Side-chain changes in a minibinder against an Acidobacteriota phosphatase

The target was a phosphatase from Acidobacteriota.

Target sequence: MSRALFLLLPALMLQAEDPAIPNAVEVRSGVFVLRGAPNEATCVAMKRQRITHVIDLRRDEEPDLNCQSEASRLQDMGINYQRYAISKAPPDADFEFLRTLLRDLPKGAKVVLHCSNGNRAAAAVCPWLVLDKGMPLAEAMRIAAEAGLKLPETEGAVRRYITQRART

Starting binder sequence: MDEDGRRTVDALRNLDVDPSHPREGADRVIRLVRDNDLSDEAKGVLSLSIKLGINQNRGRNEELVSLAREIMAAVDA

Backbone model:
């Protein structure tokens, strides 16, 4: 095996720009929705993007939950892992908490939200996008669908939350 | 976030806090925050972590909520 081939591969990787986070949508600067729990490649990309917080929206009973392993890997990379469990039809209080969290994101915070597949995480950012960032509702729903929002009950819950607050 | 702020956040993340002695852990965090001149960015990152921790413990462990509020006050000072 030639040393020349080995030297070429590392040099090319060292010059690459920061990679996009796989399976994620950056809905606004510093706020990402991820389609499912991160694997190792996703965690490496998050470190390179200087993500500070991962918020896992999964509930305790979910069959693919391995939050202790995820937490350990992210913390080794200097990324804070915390859970905020929500249902597929979140109550207004959960939308309000996540909306307020995103509205008041401090300087320096870069946040990834995920659940098992993107459905809940995509819904969770919509109140903030519409009510605080002025995005038209149709555009927010289109972005959320791209990020994984798909269940009618989840879409209905977030639309109800937004329309109730938009009429005040 | 600057290098000093990142180093302080990393020190706090790696702090070995005994969950059976949360007062001592909180006091160490408060000292680290006060002994380091944290940038606004570092304060912001810590504030987000504290806010999430308060929400996780509200109604479940009010001692931890109270200690987290003390830490937040130190960050805000």
């Amino acid at each position: 095996m030639s040393r020349a081939l080995f030297l070429l591969l590392p040099a090319l990787m060292l010059q690459a720009e920061d990679p996009a986070i796989p399976n994620a949508v950056e809905v606004r600067s510093g706020v990402f929705v991820l389609r499912g729990a991160p694997n190792e490649a996703t965690c490496v990309a998050m470190k390179r993007q200087r993500i500070t917080h991962v918020i896992d929206l999964r509930r305790d009973e979910e069959p693919d939950l391995n939050c202790q392993s995820e937490a350990s890997r992210l913390q080794d990379m200097g990324i804070n892992y915390q859970r905020y469990a929500i249902s597929k039809a979140p109550p207004d209080a959960d939308f309000e908490f996540l909306r307020t969290l995103l509205r008041d994101l401090p300087k320096g915070a870069k946040v990834v939200l995920h659940c098992s597949n993107g459905n809940r995480a995509a819904a969770a950012v919509c109140p903030w996008l519409v009510l605080d960032k002025g995005m038209p509702l149709a555009e927010a729903m289109r972005i959320a669908a791209e990020a994984g929002l798909k269940l009618p009950e989840t879409e209905g819950a977030v639309r109800r939350y937004i329309t109730q607050r938009a009429r005040t | 976030m600057d290098e000093d702020g990142r180093r302080t956040v990393d020190a706090l993340r790696n702090l070995d806090v005994d969950p059976s002695h949360p007062r001592e852990g909180a006091d160490r965090v408060i000292r680290l925050v006060r002994d380091n001149d944290l940038s606004d960015e570092a304060k912001g990152v810590l504030s987000l972590s504290i806010k999430l921790g308060i929400n996780q413990n509200r109604g479940r462990n009010e001692e931890l909520v109270s200690l987290a509020r003390e830490i937040m006050a130190a960050v805000d000072a």

All structures and binding outcomes here came from computation, not from experiments.

The first variant carried Asp40Glu, at a position in the binder's third helix that made no lasting contact with the target. It was predicted to be tolerated, without benefit, so the starting design remained the parent sequence, the best so far and the basis for further changes. Glu40 also stayed clear of the target, which probably explains why its extra length mattered little.

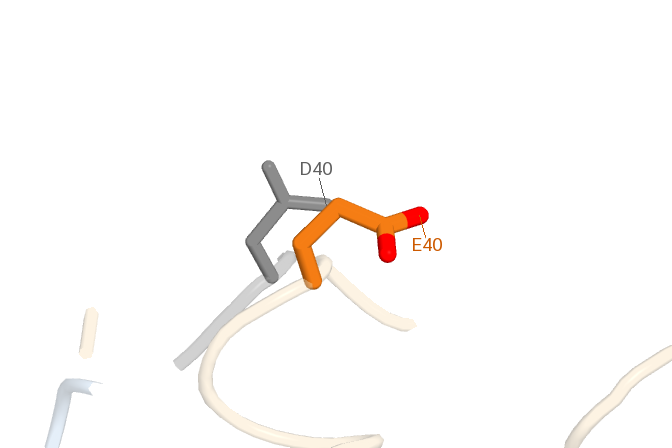
Asp40Glu, with the old side chain gray and the new one orange; target residues, blue in close-ups, are too distant to appear here. Only one of the repeated predictions is pictured each time, with dashes for its possible hydrogen bonds; the description keeps to bonds found in a majority of the models.

Leu48Phe and Gln56Ser came together in helix 3. Leu48 had rested against the target's His53, Leu101, Leu105 and Pro106, while Gln56 had no regular partner. The calculation strongly disfavored the pair, and it was dropped. No reliable binding pose emerged, so the contacts could not show which change was responsible.

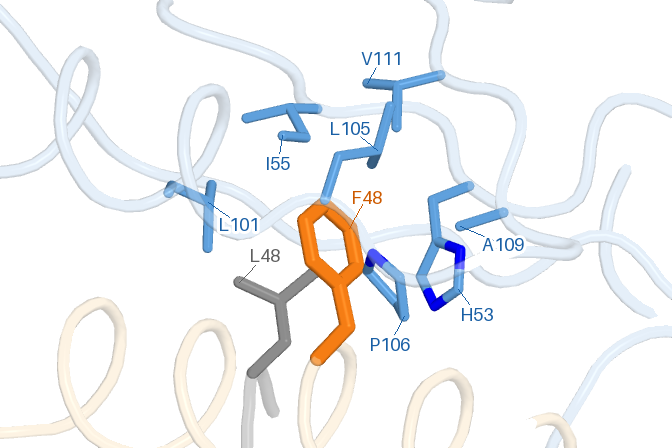
Leu48Phe among target residues including His53, Leu101, Leu105 and Pro106.

Another variant combined Arg13Val in helix 1 with Leu52Phe in helix 3. Arg13 had hydrogen-bonded to the backbone of target Gln75, and Leu52 had touched target Ile55, Gln82, Phe97 and Leu101. This was expected to be a weaker binder and was set aside. Val13 met target Asn80 and Phe52 kept the leucine's partners, but binder Ser49 lost backbone hydrogen bonds to target His53 and Gln82. The larger ring may have nudged the helix, though neither change was tested alone.

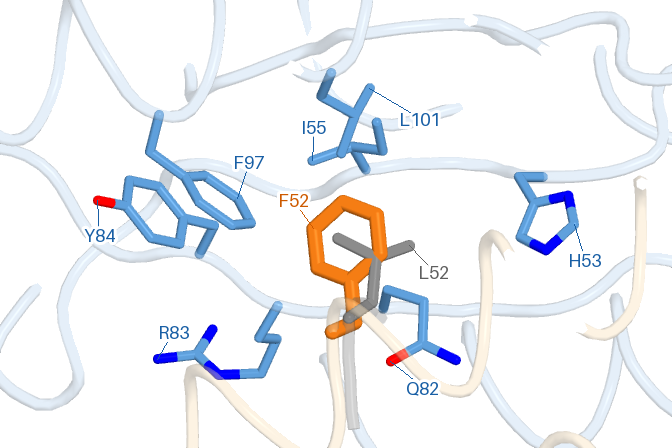
Leu52Phe with target residues including Ile55, Gln82, Phe97 and Leu101.

Val45Trp replaced a helix 3 residue that lay against target Thr52 and His53, with a backbone hydrogen bond to the latter. It was predicted to destabilize the complex severely, and valine stayed. The binder could no longer be placed with confidence, perhaps because this site had no room for an indole ring.

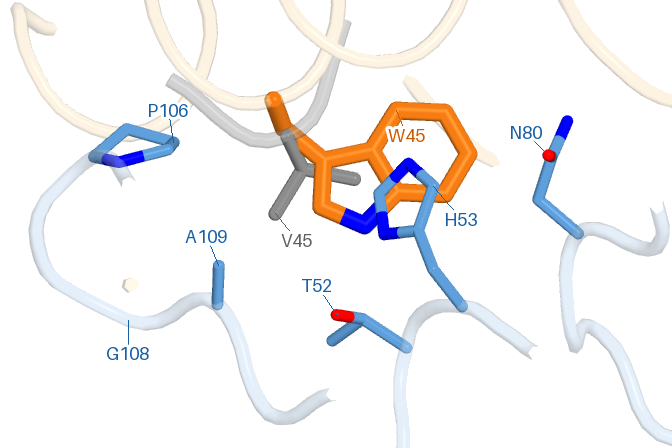
Val45Trp near target Thr52, His53, Asn80 and Pro106.

Glu41Trp and Gly44Tyr put two aromatic residues early in helix 3, where Glu41 had contacted target Lys107 and Gly108, and Gly44 had grazed target Pro106. Together they were expected to reduce affinity sharply and were not kept. The modelled pose was uncertain, so crowding against this target loop is only a guess.

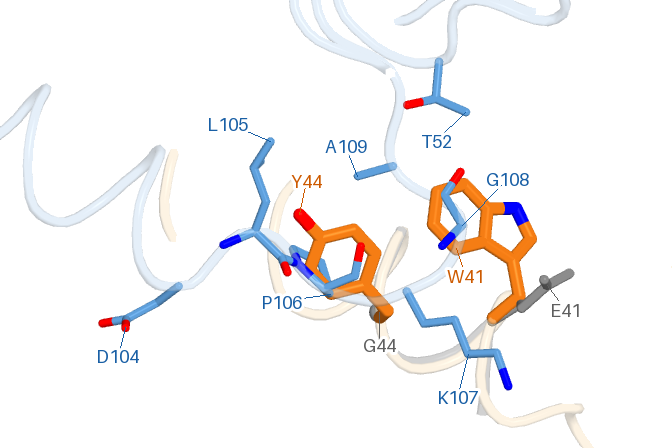
Glu41Trp and Gly44Tyr laid onto the parent's pose, beside target Pro106, Lys107 and Gly108.

Arg13Gln exchanged the arginine that reached target Gln75 for a shorter, neutral amide. The calculation favored it, and the variant became the parent sequence. Gln13 only brushed target Gly78, while binder Val45 lost its contacts with target His53 and binder Ser49 its hydrogen bond to target Asn80. These contacts did not explain the gain.

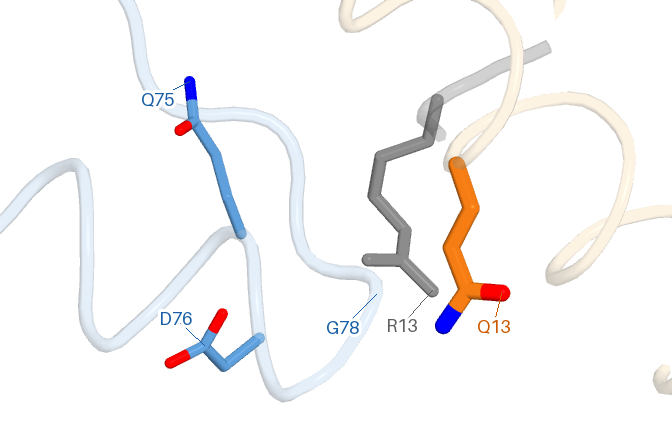
Arg13Gln with target Gln75, Asp76 and Gly78.

Glu41Tyr was then paired with Leu52Ala. In this parent, Glu41 touched target Lys107 and Gly108, and Leu52 touched target Gln82 and Leu101. The combination was predicted to be very damaging and was discarded. It gave no dependable pose. Alanine may have left a hydrophobic gap, but the aromatic residue at binder position 41 could also have been at fault.

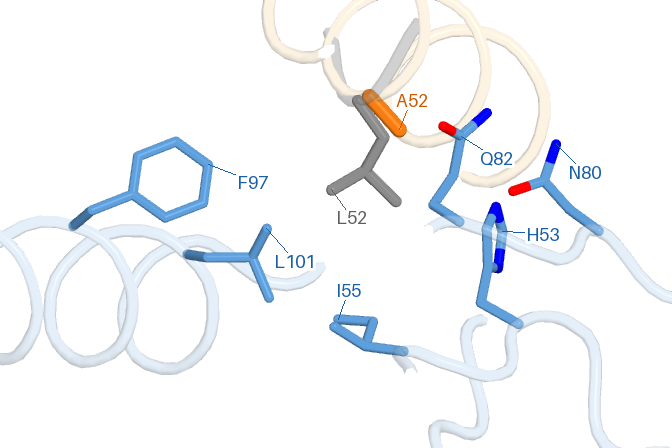
Leu52Ala laid onto the parent's pose, facing target Ile55, Gln82, Phe97 and Leu101.

Ser49Met removed a small helix 3 side chain that hydrogen-bonded to target His53. It was expected to reduce affinity, so the parent sequence stood. The pose shifted, with Met49 lying against target His53, Asn80 and Gln82 and making a backbone hydrogen bond to Gln82. Binder Leu52 and Asn55 gained contacts while Val45 and Leu48 lost some, suggesting that methionine fitted this parent only at a cost to its neighbors.

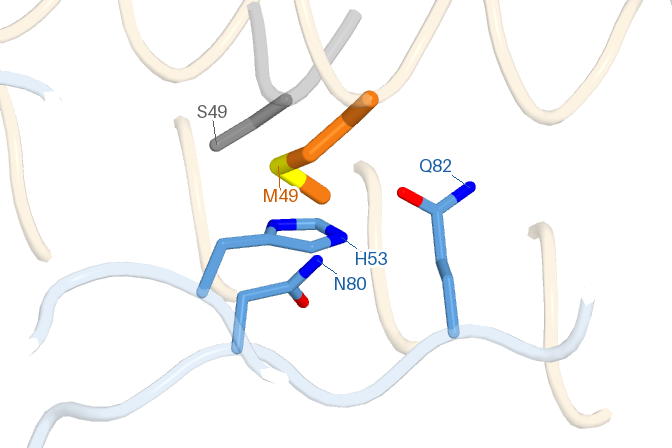
Ser49Met with target His53, Asn80 and Gln82.

Asp16Leu altered a helix 1 residue with no persistent target contact. The change was predicted to stabilize the complex and joined the parent sequence. Leu16 only skimmed target Gln82, but the binder moved: its Gln13 hydrogen-bonded to the backbone of target Tyr81, and its Val45 and Leu52 regained target His53 and Ile55, respectively. Although some other contacts lapsed, the benefit probably came from this repositioning.

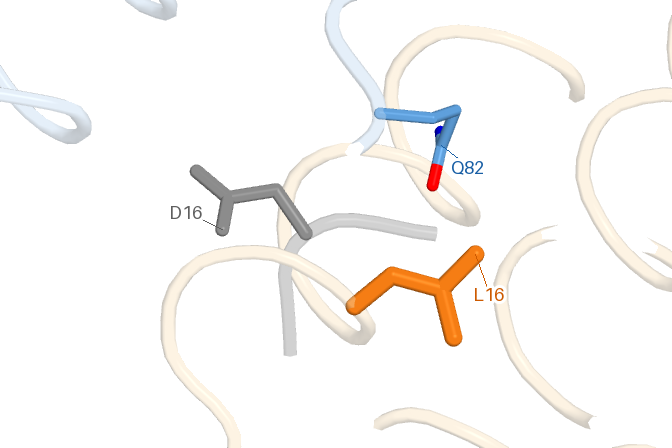
Asp16Leu near target Gln82, with the old binder laid onto the new pose.

Leu48Trp was combined with Ser49Met. Leu48 had sat against target His53, Leu101, Leu105 and Pro106, while Ser49 had hydrogen-bonded to target His53 and touched Gln82. The pair was expected to enhance affinity greatly, and both changes entered the parent sequence.

Trp48 kept the leucine's partners, added target Ile55 and Asp104, and hydrogen-bonded to the backbone of target Leu101. Met49 lay along target Asn80 and Gln82, with a backbone hydrogen bond to the latter, and binder Arg6, Val17 and Asp18 also gained contacts. An indole offers a broad nonpolar face and an NH donor, which plausibly suited this largely hydrophobic patch. Methionine alone had been disfavored in an earlier parent, but tryptophan was never tried alone, so the credit belongs to the pair.

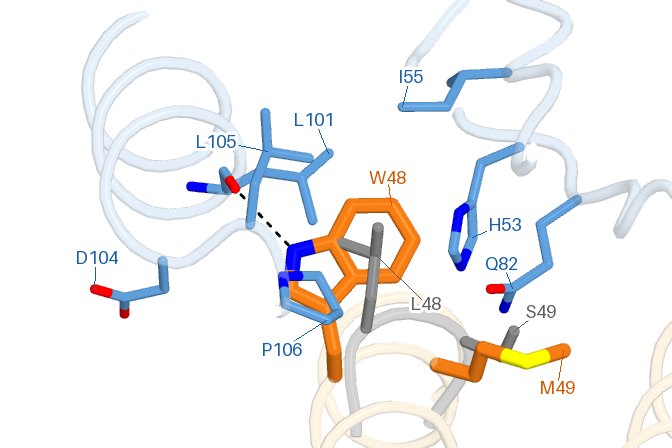
Leu48Trp and Ser49Met among target His53, Ile55, Gln82, Leu101, Asp104, Leu105 and Pro106.

Lys51Met replaced a helix 3 lysine that only just reached target Phe97. Predicted affinity was about the same, and lysine was retained. Met51 settled against target Phe97 and Leu101, so added hydrophobic contact here apparently counted for little.

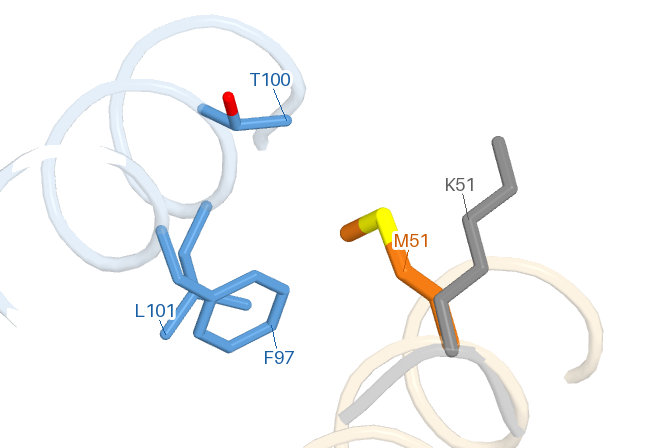
Lys51Met beside target Phe97, Thr100 and Leu101.

Trp48Ile and Gln56Phe were tried together. Trp48 had spanned the target patch that includes His53, Ile55 and Leu101, and Gln56 by now touched target Arg83 and Tyr84 and hydrogen-bonded to the backbone of Ala85. The variant was expected to be a much weaker binder and was rejected. Ile48 reached only target Leu101, Leu105 and Pro106, and Phe56 only target Arg83. Neither new side chain could replace the lost hydrogen bonds, so both may have contributed.

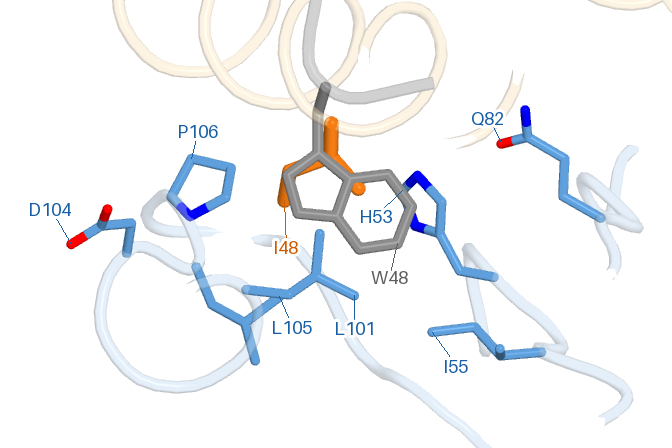
Trp48Ile with target residues including His53, Ile55, Leu101 and Pro106.

Lys51Met returned alongside Leu52Phe. Lys51 had lightly touched target Phe97, while Leu52 nestled among target Ile55, Gln82, Tyr84, Phe97 and Leu101. The calculation disfavored this variant, leaving the parent sequence unchanged. Met51 contacted target Phe97 but Phe52 did not, and binder Met49 and Gln56 lost contacts with the target strand. Since Lys51Met alone had been neutral, the bulkier phenylalanine was the likelier cause.

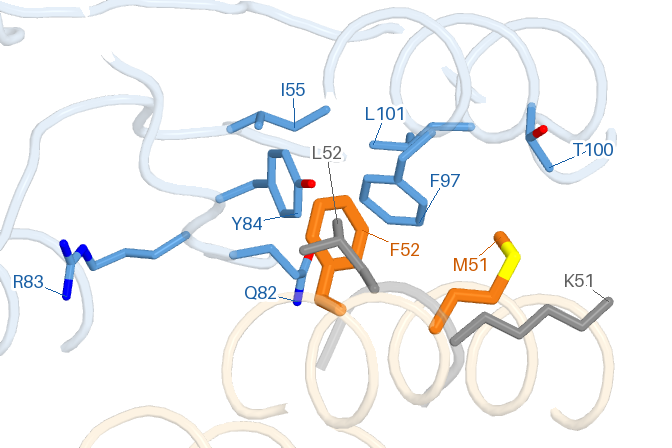
Lys51Met and Leu52Phe with target Ile55, Gln82, Tyr84, Phe97 and Leu101.

Asp10Asn removed the charge from a helix 1 residue resting on target Gln75. It was predicted to be tolerated but offered no advantage, and was not adopted. Asn10 made the same contact, suggesting that the charge was unimportant there.

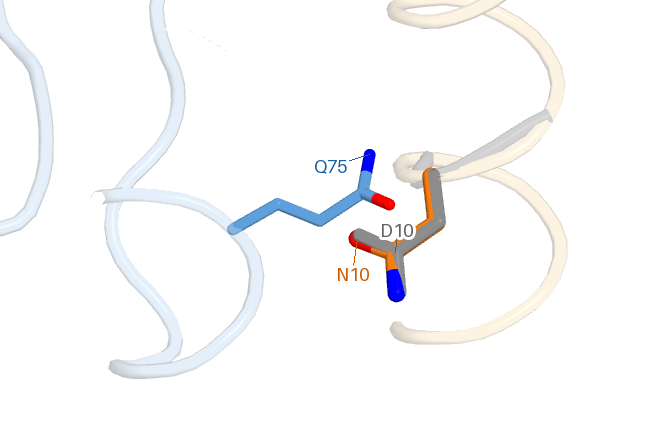
Asp10Asn next to target Gln75.

Gln13Phe replaced the amide that now hydrogen-bonded to the backbones of target Ala71 and Tyr81. It was predicted to be damaging, and glutamine stayed. Phe13 touched target Ala71, Gln75, Asn80 and Tyr81 without those bonds, and binder Asp10 and Val17 lost contacts. The rigid ring may have held its neighbors away from the target.

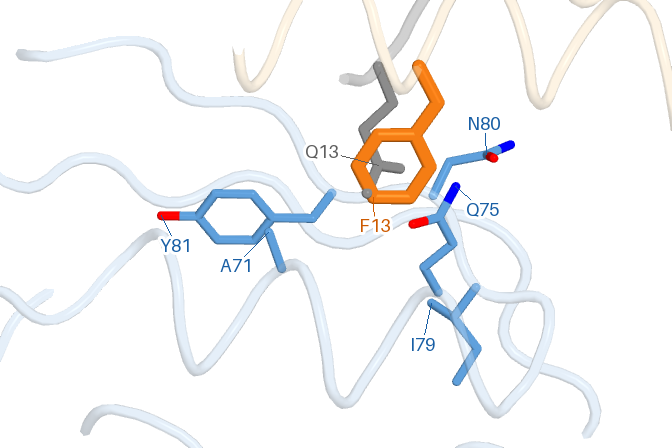
Gln13Phe among target Ala71, Gln75, Ile79, Asn80 and Tyr81.

Gln13Leu replaced the same glutamine, together with Asp18Asn at a binder loop position touching target Gln68. Affinity was expected to change little, so the parent sequence was kept. Leu13 leaned on target Gln75 and Asn80, Asn18 scarcely reached target Gln68, and binder Val17 lost target Tyr81. The glutamine's hydrogen bonds thus seemed dispensable, at least in this pairing.

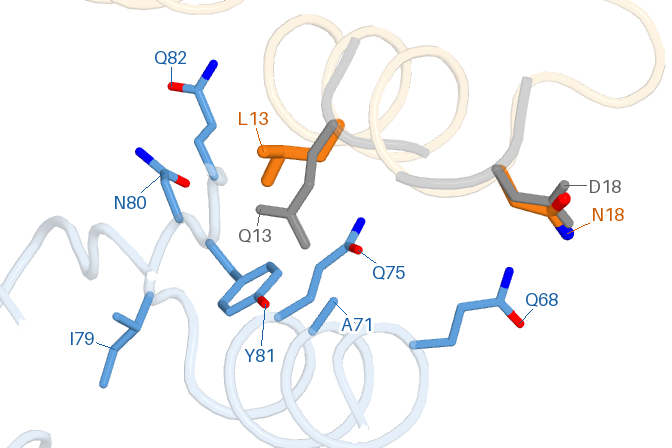
Gln13Leu and Asp18Asn with target residues including Gln68, Gln75, Asn80 and Tyr81.

Asn55Arg lengthened a helix 3 side chain that lay against target Phe97. The calculation neither favored nor disfavored it, and it was not carried forward. Arg55 kept that contact, hydrogen-bonded to target Tyr84 and the backbone of Ala93, and formed a salt bridge with target Asp94. Binder Arg60 paired with target Asp60 but also approached the like-charged target Arg83. That repulsion, or the cost of desolvating charges, may have offset the new bonds.

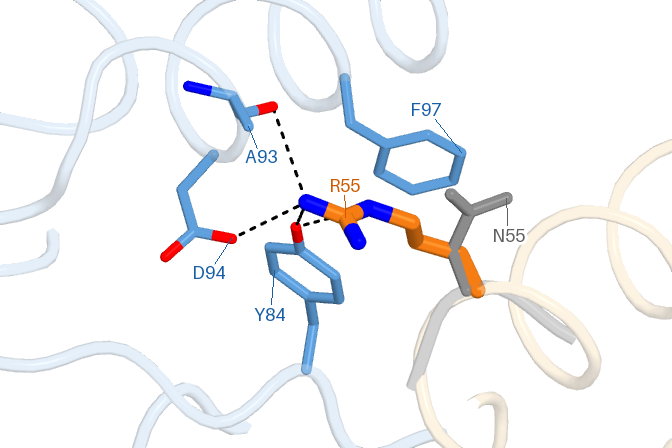
Asn55Arg with target Tyr84, Ala93, Asp94 and Phe97.

The best design overall carried Arg13Gln, Asp16Leu, Leu48Trp and Ser49Met. Its interface was modelled with confidence, and it was expected to be a much stronger binder than the starting design.

Its sequence: MDEDGRRTVDALQNLLVDPSHPREGADRVIRLVRDNDLSDEAKGVLSWMIKLGINQNRGRNEELVSLAREIMAAVDA

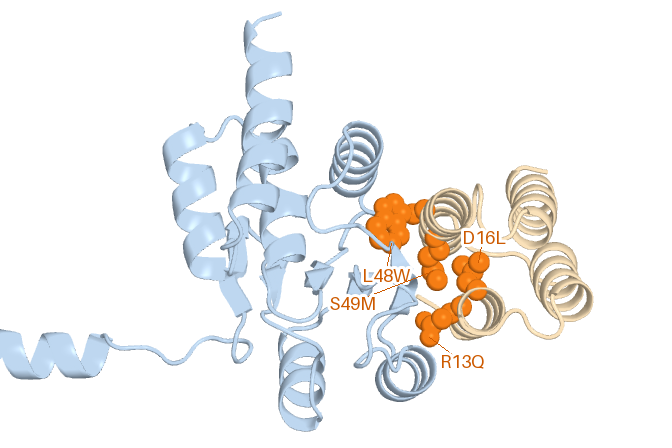
The whole final complex, with the target pale blue, the binder pale orange and the side chains that differ from the start as orange spheres.

For this target, the predictions favored a binder whose helix 3 covered the patch around target His53, Ile55, Phe97 and Leu101 and the strand from Asn80 to Tyr84. On the binder, that meant tryptophan at 48 together with methionine at 49, leucine at 52 and a compact residue such as valine at 45. Gln56 added a hydrogen bond to the target backbone, although its contribution was never isolated. In helix 1, the predictions preferred leucine to aspartate at 16, and a medium-sized neutral residue at 13, where glutamine beat arginine and phenylalanine, and leucine was tolerated alongside Asp18Asn.

The calculations argued against aromatic residues at binder positions 13 and 45, and against Met49 as a lone change beside Leu48. They also disfavored every variant with aromatics at 41 or 44, phenylalanine or isoleucine at 48, or phenylalanine or alanine at 52, though all of these came in pairs. Extra contacts from positions 51 and 55 brought no predicted gain.